# Tuning a nanobody against an anti-sigma factor antagonist

The target is an anti-sigma factor antagonist, or possibly one domain of it, from an unclassified Candidatus Omnitrophota bacterium.

Target sequence: MKIRQSDINGIKVLDVEGDVNMDNSQELRAVLKQLVKDGVKKLLVDLSGSNYIDSSCLATFIEMRKKMNEIDGNIYISSVSGKVKGIFEVSKVDTLFKIFSSKKEALEQI

Starting nanobody: QVQLQESGGGLVQPGGSLRLSCAASGLTLTNVFLSWYRQAPGKERELVATTFTGRDVTQYADSVKGRFTISRDNAKNTVSLQMNSLKPEDTAVYYCNLLRILYYEEYNYWGQGTQVTVSS

Structure prediction before any mutation:
């Protein structure tokens, strides 16, 4: 798993490449926690490079949503399709997030 | 074989309380979402409360926030829903749900449901 960070139009963008599972979810969690600590108010996580996430990854997104809300920030998700889309739907995590079909769409609307 | 067994449902007056319990067997409760759903007559099943083992990620439907509390007991392999200040609109069949997505596999288990009726 690789995580690339960029800043686009005042939005912190994380591009996640590769599957997120039990063995590597702590790396993603650490990055997200640091961004909250740094006071990032607009965070977009793009999952176009990921074909799988597990329950630990879902829990991390929920945790970060709570932490972002505590600092009056927002976390958004983009490019959820295929298997990952099914995972969001079965867990109902898709009801907790603003999810965009693409990174481009997300950047235009945030 | 994983089995989920709900208990604690019943008839209660508005303003009353009930505690639902869900016993899990055949699975250790690790790396799982534990949730309560409900389904009222003529409505779709809706998420009421969810939590994940070992983390503070508990979420509630807006309609129950401040009134319901989900908790779990690892030693007893149970998850509970404390329901306070009950209203007629809380009347539904309540289902326990266990969801684990791990090692590219999905395990999604449901209990049989327990009826909660809030009526004077």
């Amino acid at each position: 798993m690789k995580i690339r960070q960029s800043d686009i139009n005042g939005i912190k963008v994380l591009d996640v490449e590769g599957d997120v599972n039990m063995d590597n979810s702590q790396e993603l969690r650490a990055v997200l926690k640091q961004l909250v600590k740094d006071g990032v108010k607009k965070l977009l996580v793009d999952l176009s490079g990921s074909n799988y996430i597990d329950s630990s990854c879902l829990a991390t997104f929920i945790e970060m949503r709570k932490k972002m809300n505590e600092i009056d920030g927002n976390i958004y998700i983009s490019s959820v399709s295929g298997k990952v889309k099914g995972i969001f739907e079965v867990s109902k995590v898709d009801t907790l997030f603003k999810i965009f079909s693409s990174k481009k769409e997300a950047l235009e609307q945030i | 074989q994983v089995q989920l067994q709900e208990s604690g449902g019943g008839l209660v007056q508005p303003g009353g309380s009930l505690r639902l319990s869900c016993a899990a067997s055949g699975l250790t409760l690790t790396n799982v979402f534990l949730s309560w759903y409900r389904q009222a007559p003529g409505k779709e099943r809706e998420l009421v409360a969810t939590t994940f083992t070992g983390r503070d990620v508990t979420q509630y439907a807006d309609s129950v926030k401040g009134r319901f509390t989900i908790s779990r007991d690892n030693a007893k392999n149970t998850v509970s829903l404390q329901m306070n200040s009950l209203k007629p609109e809380d009347t539904a069949v309540y289902y326990c749900n266990l969801l684990r997505i791990l090692y590219y596999e999905e395990y999604n288990y449901w209990g049989q449901g327990t009826q909660v009726t809030v009526s004077s």

The site combines helical target residues, including Ser55, Leu58, Ala59, Ile62, Ile87 and Val90, with loop residues such as Met22, Tyr52 and Asp54. Numbering runs sequentially along each chain, not by an antibody scheme.

Every structure and binding outcome here is a computed prediction, not a measurement. Each variant is built on and compared with the template, the best design so far. Replacements are always in the binder, and target residues are marked as such.

## 1. Position 101

Problem: In CDR3, Ile101 rests against target Tyr52, Asp54 and Ile87, and its backbone hydrogen-bonds to target Ser55. Does p.Ile101Phe reduce predicted binding?

Solution: No, it increases it, and this variant becomes the template. Phe101 keeps the backbone bonds and trades target Tyr52 for Leu58 and Val90, while binder Glu106 eases off that valine. The larger ring probably fills this hydrophobic patch better.

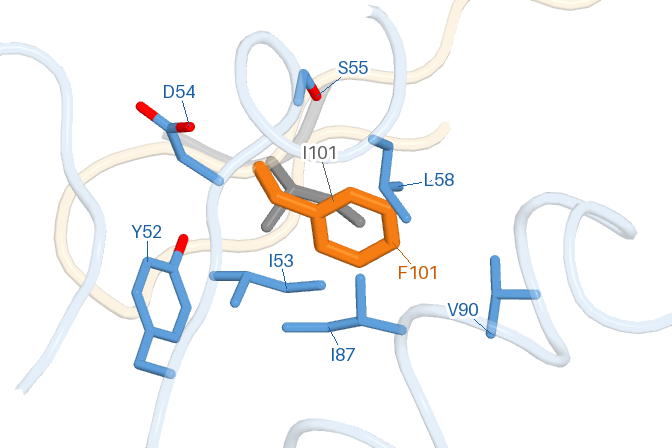
The p.Ile101Phe replacement (old side chain gray, new orange) among target Tyr52, Ser55, Leu58, Ile87 and Val90 (blue). Here and below, any dashes link polar atoms that lie close in one sampled model; the discussion ignores those that don't recur across predictions.

## 2. Positions 56, 102, 104 and 108

Problem: Asp56 forms a salt bridge with target Lys66, Leu102 touches target Met22, Tyr104 hydrogen-bonds to target Asp19 and Tyr52, and Asn108 grazes target Val90. If only predicted improvements merit the budget, does p.Asp56Phe with p.Leu102Phe, p.Tyr104Phe and p.Asn108Tyr qualify?

Solution: It doesn't; predicted binding goes down. Phe102 still reaches target Met22 and Tyr108 engages target Val90, but the salt bridge and the bonds from position 104 disappear. Phenylalanine lacks the polar groups needed for the side-chain bonds, which may explain the decline.

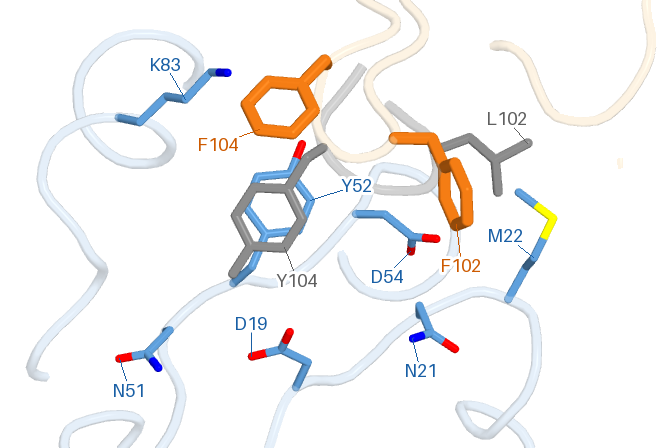
The p.Leu102Phe and p.Tyr104Phe replacements near target Asp19, Met22, Tyr52 and Lys83.

## 3. Positions 52, 59, 103 and 104

Problem: Phe52 covers target Ser55 and Ala59, and Gln59 meets target Ile62 and Leu96. Tyr103 and Tyr104 hydrogen-bond to target Asp23 and Asp19, respectively. How would a binder carrying p.Phe52Glu, p.Gln59Tyr, p.Tyr103Leu and p.Tyr104Asp fare?

Solution: Likely far worse than the template. No reliable complex emerges, so new contacts cannot be read. Glu52 would bring charge onto an uncharged surface, and Asp104 could repel target Asp19.

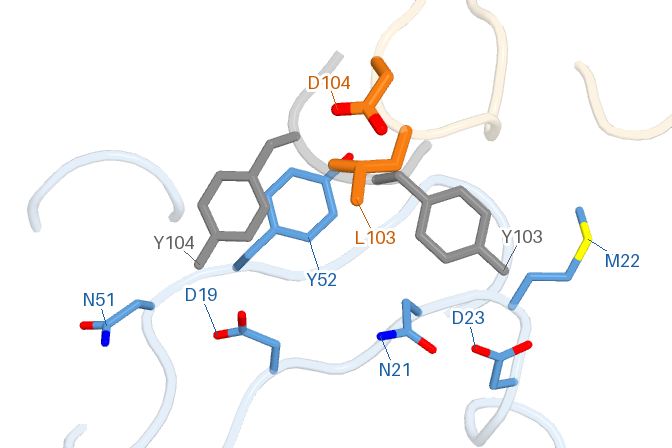
The p.Tyr104Asp and p.Tyr103Leu replacements overlaid on the template's pose, beside target Asp19, Asn21, Asp23 and Tyr52.

## 4. Positions 33, 52, 56 and 101

Problem: Phe33, Phe52 and Phe101 together cover target Leu58, Ala59, Ile62 and Ile87, while Asp56 pairs with target Lys66. Is a variant with p.Phe33Asp, p.Phe52Thr, p.Asp56His and p.Phe101Ile expected to bind better or worse?

Solution: Far worse, with no trustworthy placement on the target. Stripping these rings and putting a carboxylate beside target Leu58 plausibly undermines the hydrophobic core.

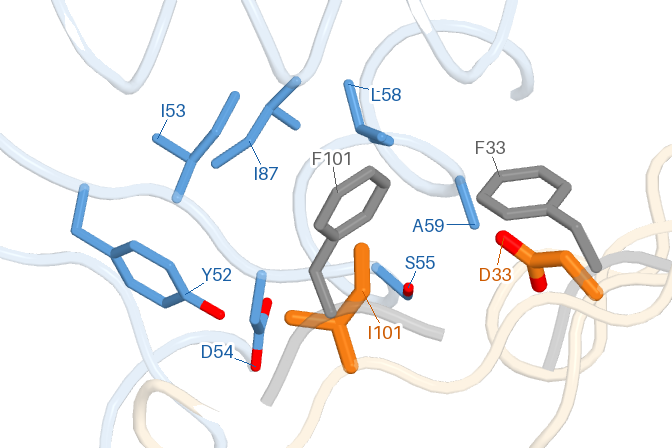
The p.Phe101Ile and p.Phe33Asp replacements overlaid on the template's pose, near target Ser55, Leu58, Ala59 and Ile87.

## 5. Position 102

Problem: Leu102 lies against target Met22, and its backbone bonds to target Tyr52. What is the predicted verdict on p.Leu102Asn?

Solution: Unfavorable: weaker modelled binding. Asn102 keeps the backbone bond but leaves the methionine. Binder Tyr37 and Glu44 gain contacts with target Ser91 and Lys92, while binder Leu99 and Phe101 lose target Val90. In this template, the polar gains apparently fail to repay the lost hydrophobic packing.

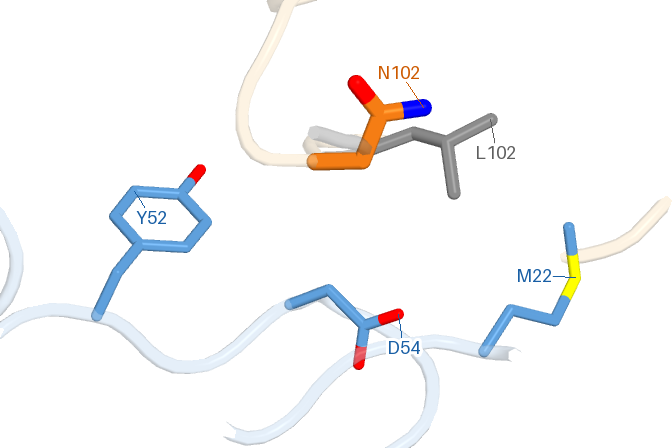
The p.Leu102Asn replacement beside target Met22, Tyr52 and Asp54.

## 6. Positions 31, 59, 105 and 108

Problem: Asn31 touches target Met22, and Gln59 touches target Ile62 and Leu96. Glu105 and Asn108 only skim target Tyr52 and Val90. Do p.Asn31Gly, p.Gln59Leu, p.Glu105Asp and p.Asn108His together bring a predicted affinity gain?

Solution: No, predicted affinity is about unchanged, so the template stays. Gly31 gives up target Met22, but Leu59 preserves the glutamine's packing, and positions 105 and 108 remain marginal. These changes seem to spare the core.

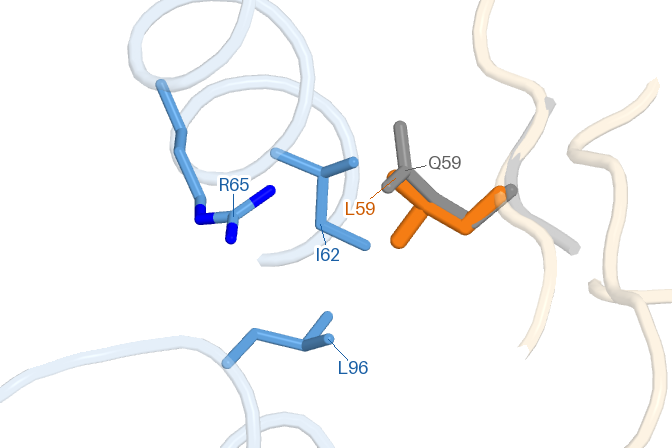
The p.Gln59Leu replacement near target Ile62, Arg65 and Leu96.

## 7. Positions 31, 57, 99 and 103

Problem: Asn31 meets target Met22, Val57 target Ile62 and Glu63, Leu99 target Val90 and Ser91, and Tyr103 target Asn21 and Asp23. Does combining p.Asn31Trp, p.Val57Ala, p.Leu99Asn and p.Tyr103Lys reduce predicted binding?

Solution: Yes, sharply, and the binder's position becomes uncertain. Ala57 and Asn99 offer less hydrophobic surface, and Trp31 may be too bulky, but their effects cannot be separated.

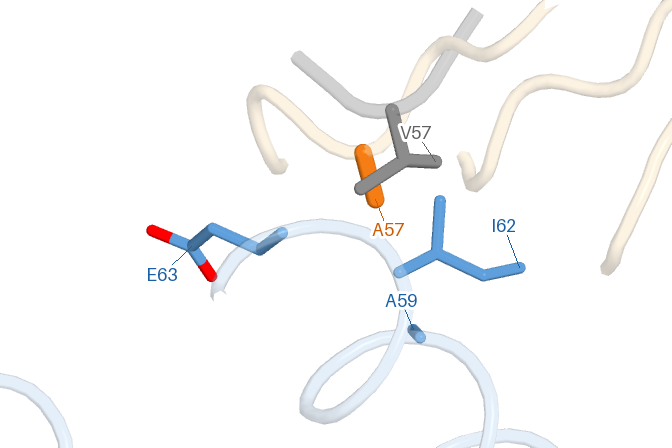
The p.Val57Ala replacement near target Ala59, Ile62 and Glu63.

## 8. Position 106

Problem: Glu106, in CDR3, just brushes target Val90. On a budget reserved for predicted gains, does p.Glu106Arg qualify?

Solution: It doesn't; modelled binding drops. Arg106 settles against target Val90, while binder Tyr37 loses target Lys92. The charge reversal might be unwelcome near that lysine, though the contacts offer no clear explanation.

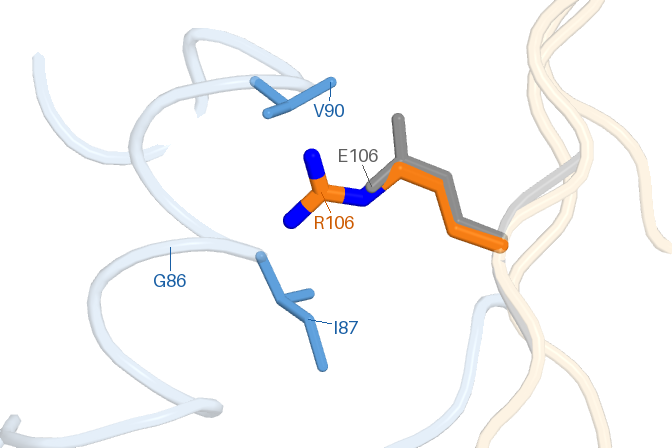
The p.Glu106Arg replacement beside target Gly86, Ile87 and Val90.

## 9. Positions 33 and 102

Problem: In CDR1, Phe33 spans target Ser55, Leu58, Ala59 and Ile62, while Leu102 touches target Met22. Were the binder to carry p.Phe33Leu and p.Leu102Asn, how would it fare?

Solution: Likely worse than the template. Leu33 keeps the hydrophobic partners but loses target Ser55, as does binder Phe52, and Asn102 again leaves target Met22. Since Asn102 alone is also predicted to weaken binding, Leu33 need not be at fault.

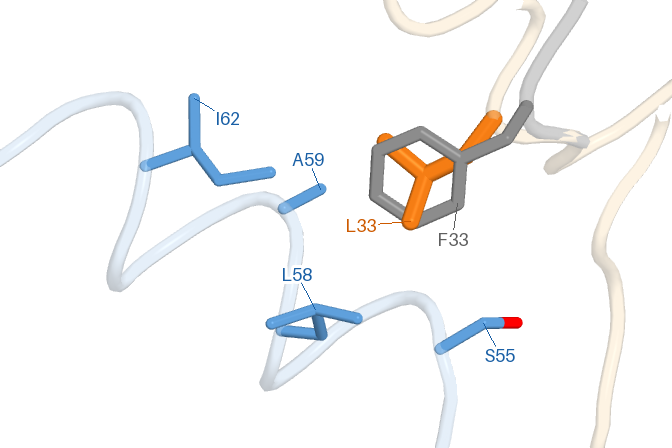
The p.Phe33Leu replacement facing target Ser55, Leu58, Ala59 and Ile62.

## 10. Positions 52, 99, 101 and 102

Problem: Phe52 sits on target Ser55 and Ala59, Leu99 and Phe101 share target Val90, and Leu102 meets target Met22. Would p.Phe52Arg, p.Leu99Phe, p.Phe101Tyr and p.Leu102Tyr make predicted binding better or worse?

Solution: Much worse, and no dependable binding mode appears. The enlarged CDR3 side chains may crowd each other, while Arg52 and the Tyr101 hydroxyl could be buried without partners.

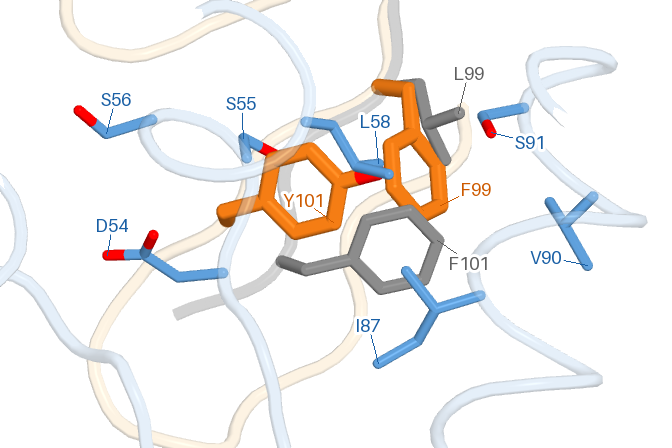
The p.Phe101Tyr and p.Leu99Phe replacements overlaid on the template's pose, near target Leu58, Ile87, Val90 and Ser91.

## 11. Positions 32, 33, 102 and 103

Problem: Val32 has no lasting target contact, Phe33 spans the helix around target Leu58, Leu102 touches target Met22, and Tyr103 meets target Asn21 and Asp23. What is the predicted verdict on p.Val32Ala, p.Phe33Leu, p.Leu102Asn and p.Tyr103Asn?

Solution: Favorable: stronger predicted binding, and all four replacements enter the template. The new side chains touch little, with Leu33 retaining only target Leu58, and binder Asp56 loses its salt bridge. However, binder Asn31 now hydrogen-bonds to target Asp54, Ser55 and Ser56.

Only Ala32 and Asn103 distinguish this from variant 9, so one or both make the difference, perhaps by letting CDR1 settle closer.

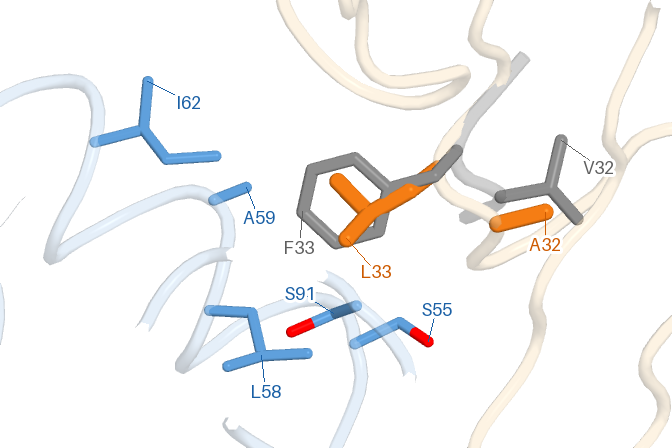
The p.Phe33Leu and p.Val32Ala replacements near target Ser55, Leu58, Ala59 and Ile62.

## 12. Positions 31, 50, 52 and 57

Problem: Asn31 bonds to target Asp54 through Ser56, and Thr50 makes no steady contact. Phe52 covers target Ser55, Ser56 and Ala59, and Val57 meets target Ile62 and Glu63. Do p.Asn31Thr, p.Thr50Trp, p.Phe52Ser and p.Val57Asn raise predicted affinity?

Solution: No, they lower it greatly. Trp50 reaches target Ala59 and Ile62, and Asn57 bonds to that alanine's backbone. Yet Thr31 and Ser52 hardly engage, and binder Arg55 loses target Thr60 and Glu63. These losses probably outweigh the additions.

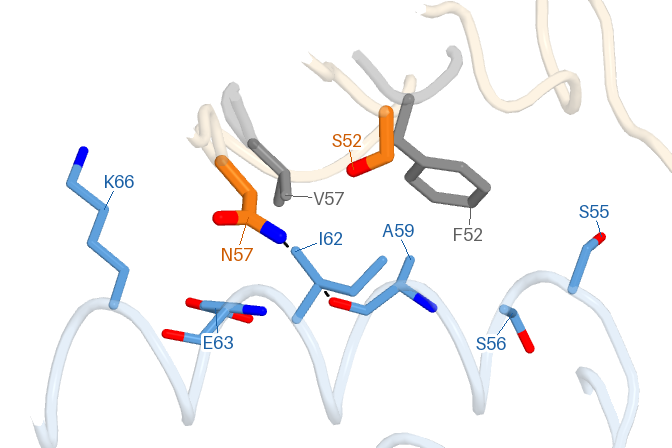
The p.Val57Asn and p.Phe52Ser replacements near target Ser55, Ala59, Ile62 and Glu63.

## 13. Positions 33, 50, 100 and 101

Problem: Leu33 touches target Leu58, Thr50 stands clear, Arg100 grazes target Ser55, and Phe101 fills the patch by target Ile87. Does combining p.Leu33Trp, p.Thr50Asp, p.Arg100Asn and p.Phe101Leu reduce predicted binding?

Solution: Yes, severely, and the nanobody docks differently. Trp33 and Asp50 hydrogen-bond to target Ser91 and Ser55, respectively, Asn100 makes no lasting contact, and Leu101 touches only target Ser91. Losing the anchor at position 101 is a plausible cost.

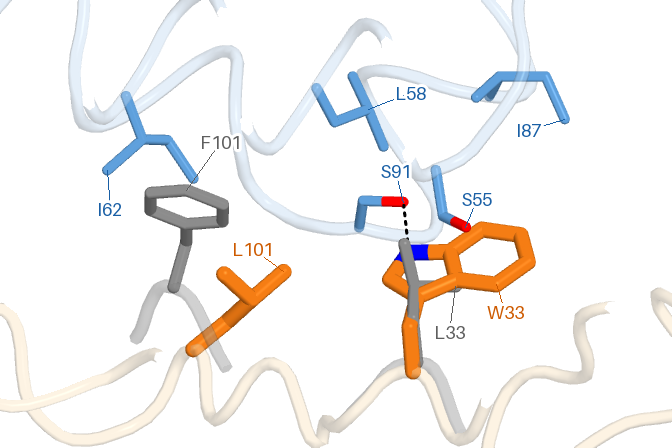
The p.Phe101Leu and p.Leu33Trp replacements near target Ser55, Leu58, Ile87 and Ser91, with the template overlaid on the variant's pose.

## 14. Positions 29 and 52

Problem: Leu29, in CDR1, has no steady target contact, while Phe52, in CDR2, covers target Ser55, Ser56 and Ala59. With funds only for predicted improvements, does p.Leu29Phe with p.Phe52Tyr qualify?

Solution: It qualifies; predicted binding goes up, and both replacements join the template. Phe29 stays off the target and Tyr52 keeps the same partners, so the contacts do not explain the gain. Phe29 might brace its loop, or the new hydroxyl might suit the target's serines.

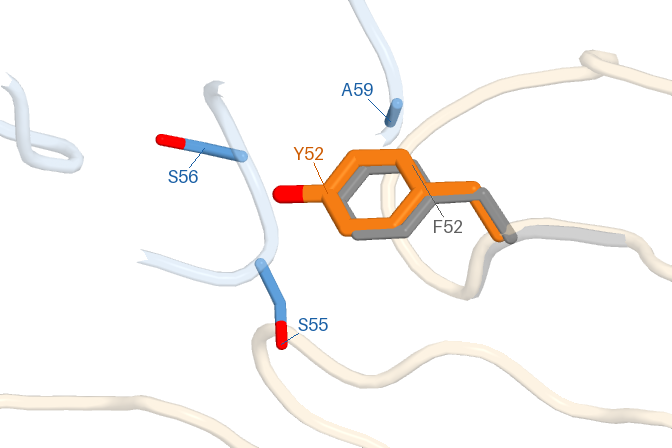
The p.Phe52Tyr replacement against target Ser55, Ser56 and Ala59.

## 15. Positions 32, 33, 55 and 58

Problem: Ala32 skims target Ser55, Leu33 touches target Leu58, and Thr58 skims target Ile62 and Lys66. Arg55, though near target Arg29, hydrogen-bonds to target Thr60 and pairs with target Glu63. How would a binder with p.Ala32Leu, p.Leu33Gln, p.Arg55Thr and p.Thr58Ile fare?

Solution: Likely far worse than the template. Thr55 reaches only target Ala59, Gln33 moves to target Ser91, and Leu32 and Ile58 make no stable contact. Binder Asn31 also loses target Met22 and Asp54. Disrupted polar anchoring in both loops is a likely cause.

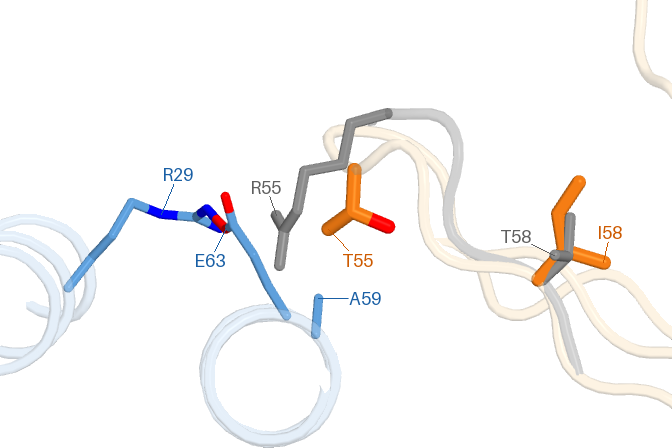
The p.Arg55Thr and p.Thr58Ile replacements near target Arg29, Ala59 and Glu63, with the template overlaid on the variant's pose.

## 16. Positions 31 and 101

Problem: Asn31 touches target Met22 and bonds to target Asp54, Ser55 and Ser56, while Phe101 reaches target Leu58, Ile87 and Val90. Is a variant with p.Asn31Asp and p.Phe101Ile expected to bind better or worse?

Solution: Worse than the template. Asp31 keeps only target Met22; its side chain cannot donate hydrogen bonds and may repel target Asp54. Ile101 gives up target Leu58 and Val90, reversing variant 1. Both probably contribute.

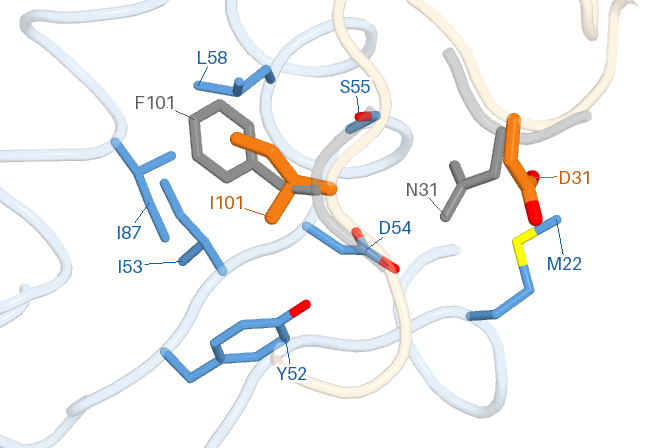
The p.Phe101Ile and p.Asn31Asp replacements near target Met22, Asp54, Ser55, Leu58 and Ile87.

## 17. Position 52

Problem: Binder Tyr52 lies across target Ser55, Ser56 and Ala59. What is the predicted verdict on p.Tyr52Ile?

Solution: Strongly unfavorable: much weaker modelled binding. Ile52 leaves the serines for target Ala59 and Ile62, and binder Asn31 loses target Met22 and its bonds to Asp54 and Ser56. Hydrophobicity alone seems insufficient here; a flat ring may also help position CDR1.

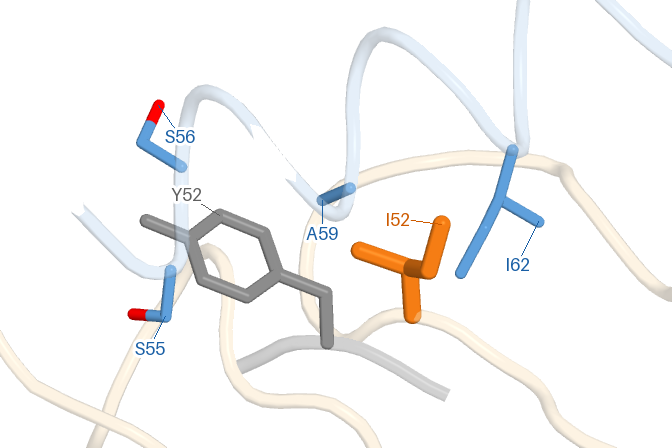
The p.Tyr52Ile replacement near target Ser55, Ser56, Ala59 and Ile62.

## What this target wants from a binder

Variant 14 is the best overall, with a confidently modelled interface and far better predicted binding than the starting nanobody. It carries p.Leu29Phe, p.Val32Ala, p.Phe33Leu, p.Phe52Tyr, p.Ile101Phe, p.Leu102Asn and p.Tyr103Asn.

Final sequence: QVQLQESGGGLVQPGGSLRLSCAASGLTFTNALLSWYRQAPGKERELVATTYTGRDVTQYADSVKGRFTISRDNAKNTVSLQMNSLKPEDTAVYYCNLLRFNNYEEYNYWGQGTQVTVSS

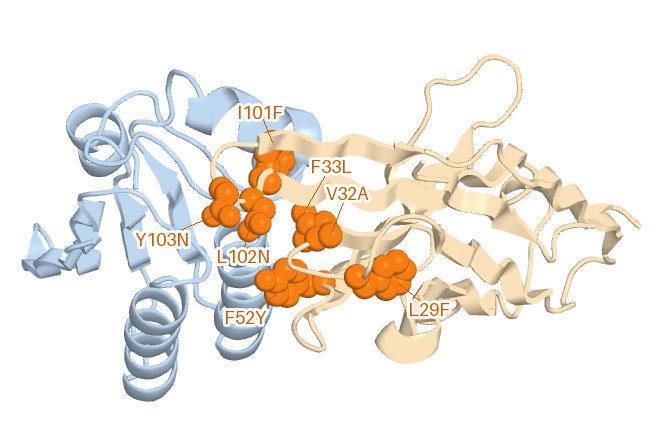
The final complex, with the target pale blue, the binder pale orange and side chains that differ from the start as orange spheres.

The predictions favor phenylalanine at binder position 101, against target Leu58, Ile87 and Val90, and an aromatic ring at binder position 52, over target Ser55, Ser56 and Ala59. These have the most direct support. Hydrophobic Leu33, Val57 and Leu99 in the binder complete the packing.

Around this core, the favored design uses Asn31 to hydrogen-bond with target Asp54 through Ser56, Arg55 to hold target Thr60 and Glu63, and Tyr104 to reach target Asp19. Leu33 and Asn102 are favored only alongside Ala32 and Asn103, so they are best kept as a set.

The predictions discourage losing the ring at binder position 52 or 101, and placing arginine at 106. Less certainly, because those replacements come in groups, they discourage charges in the hydrophobic core and acidic side chains facing target Asp19 or Asp54.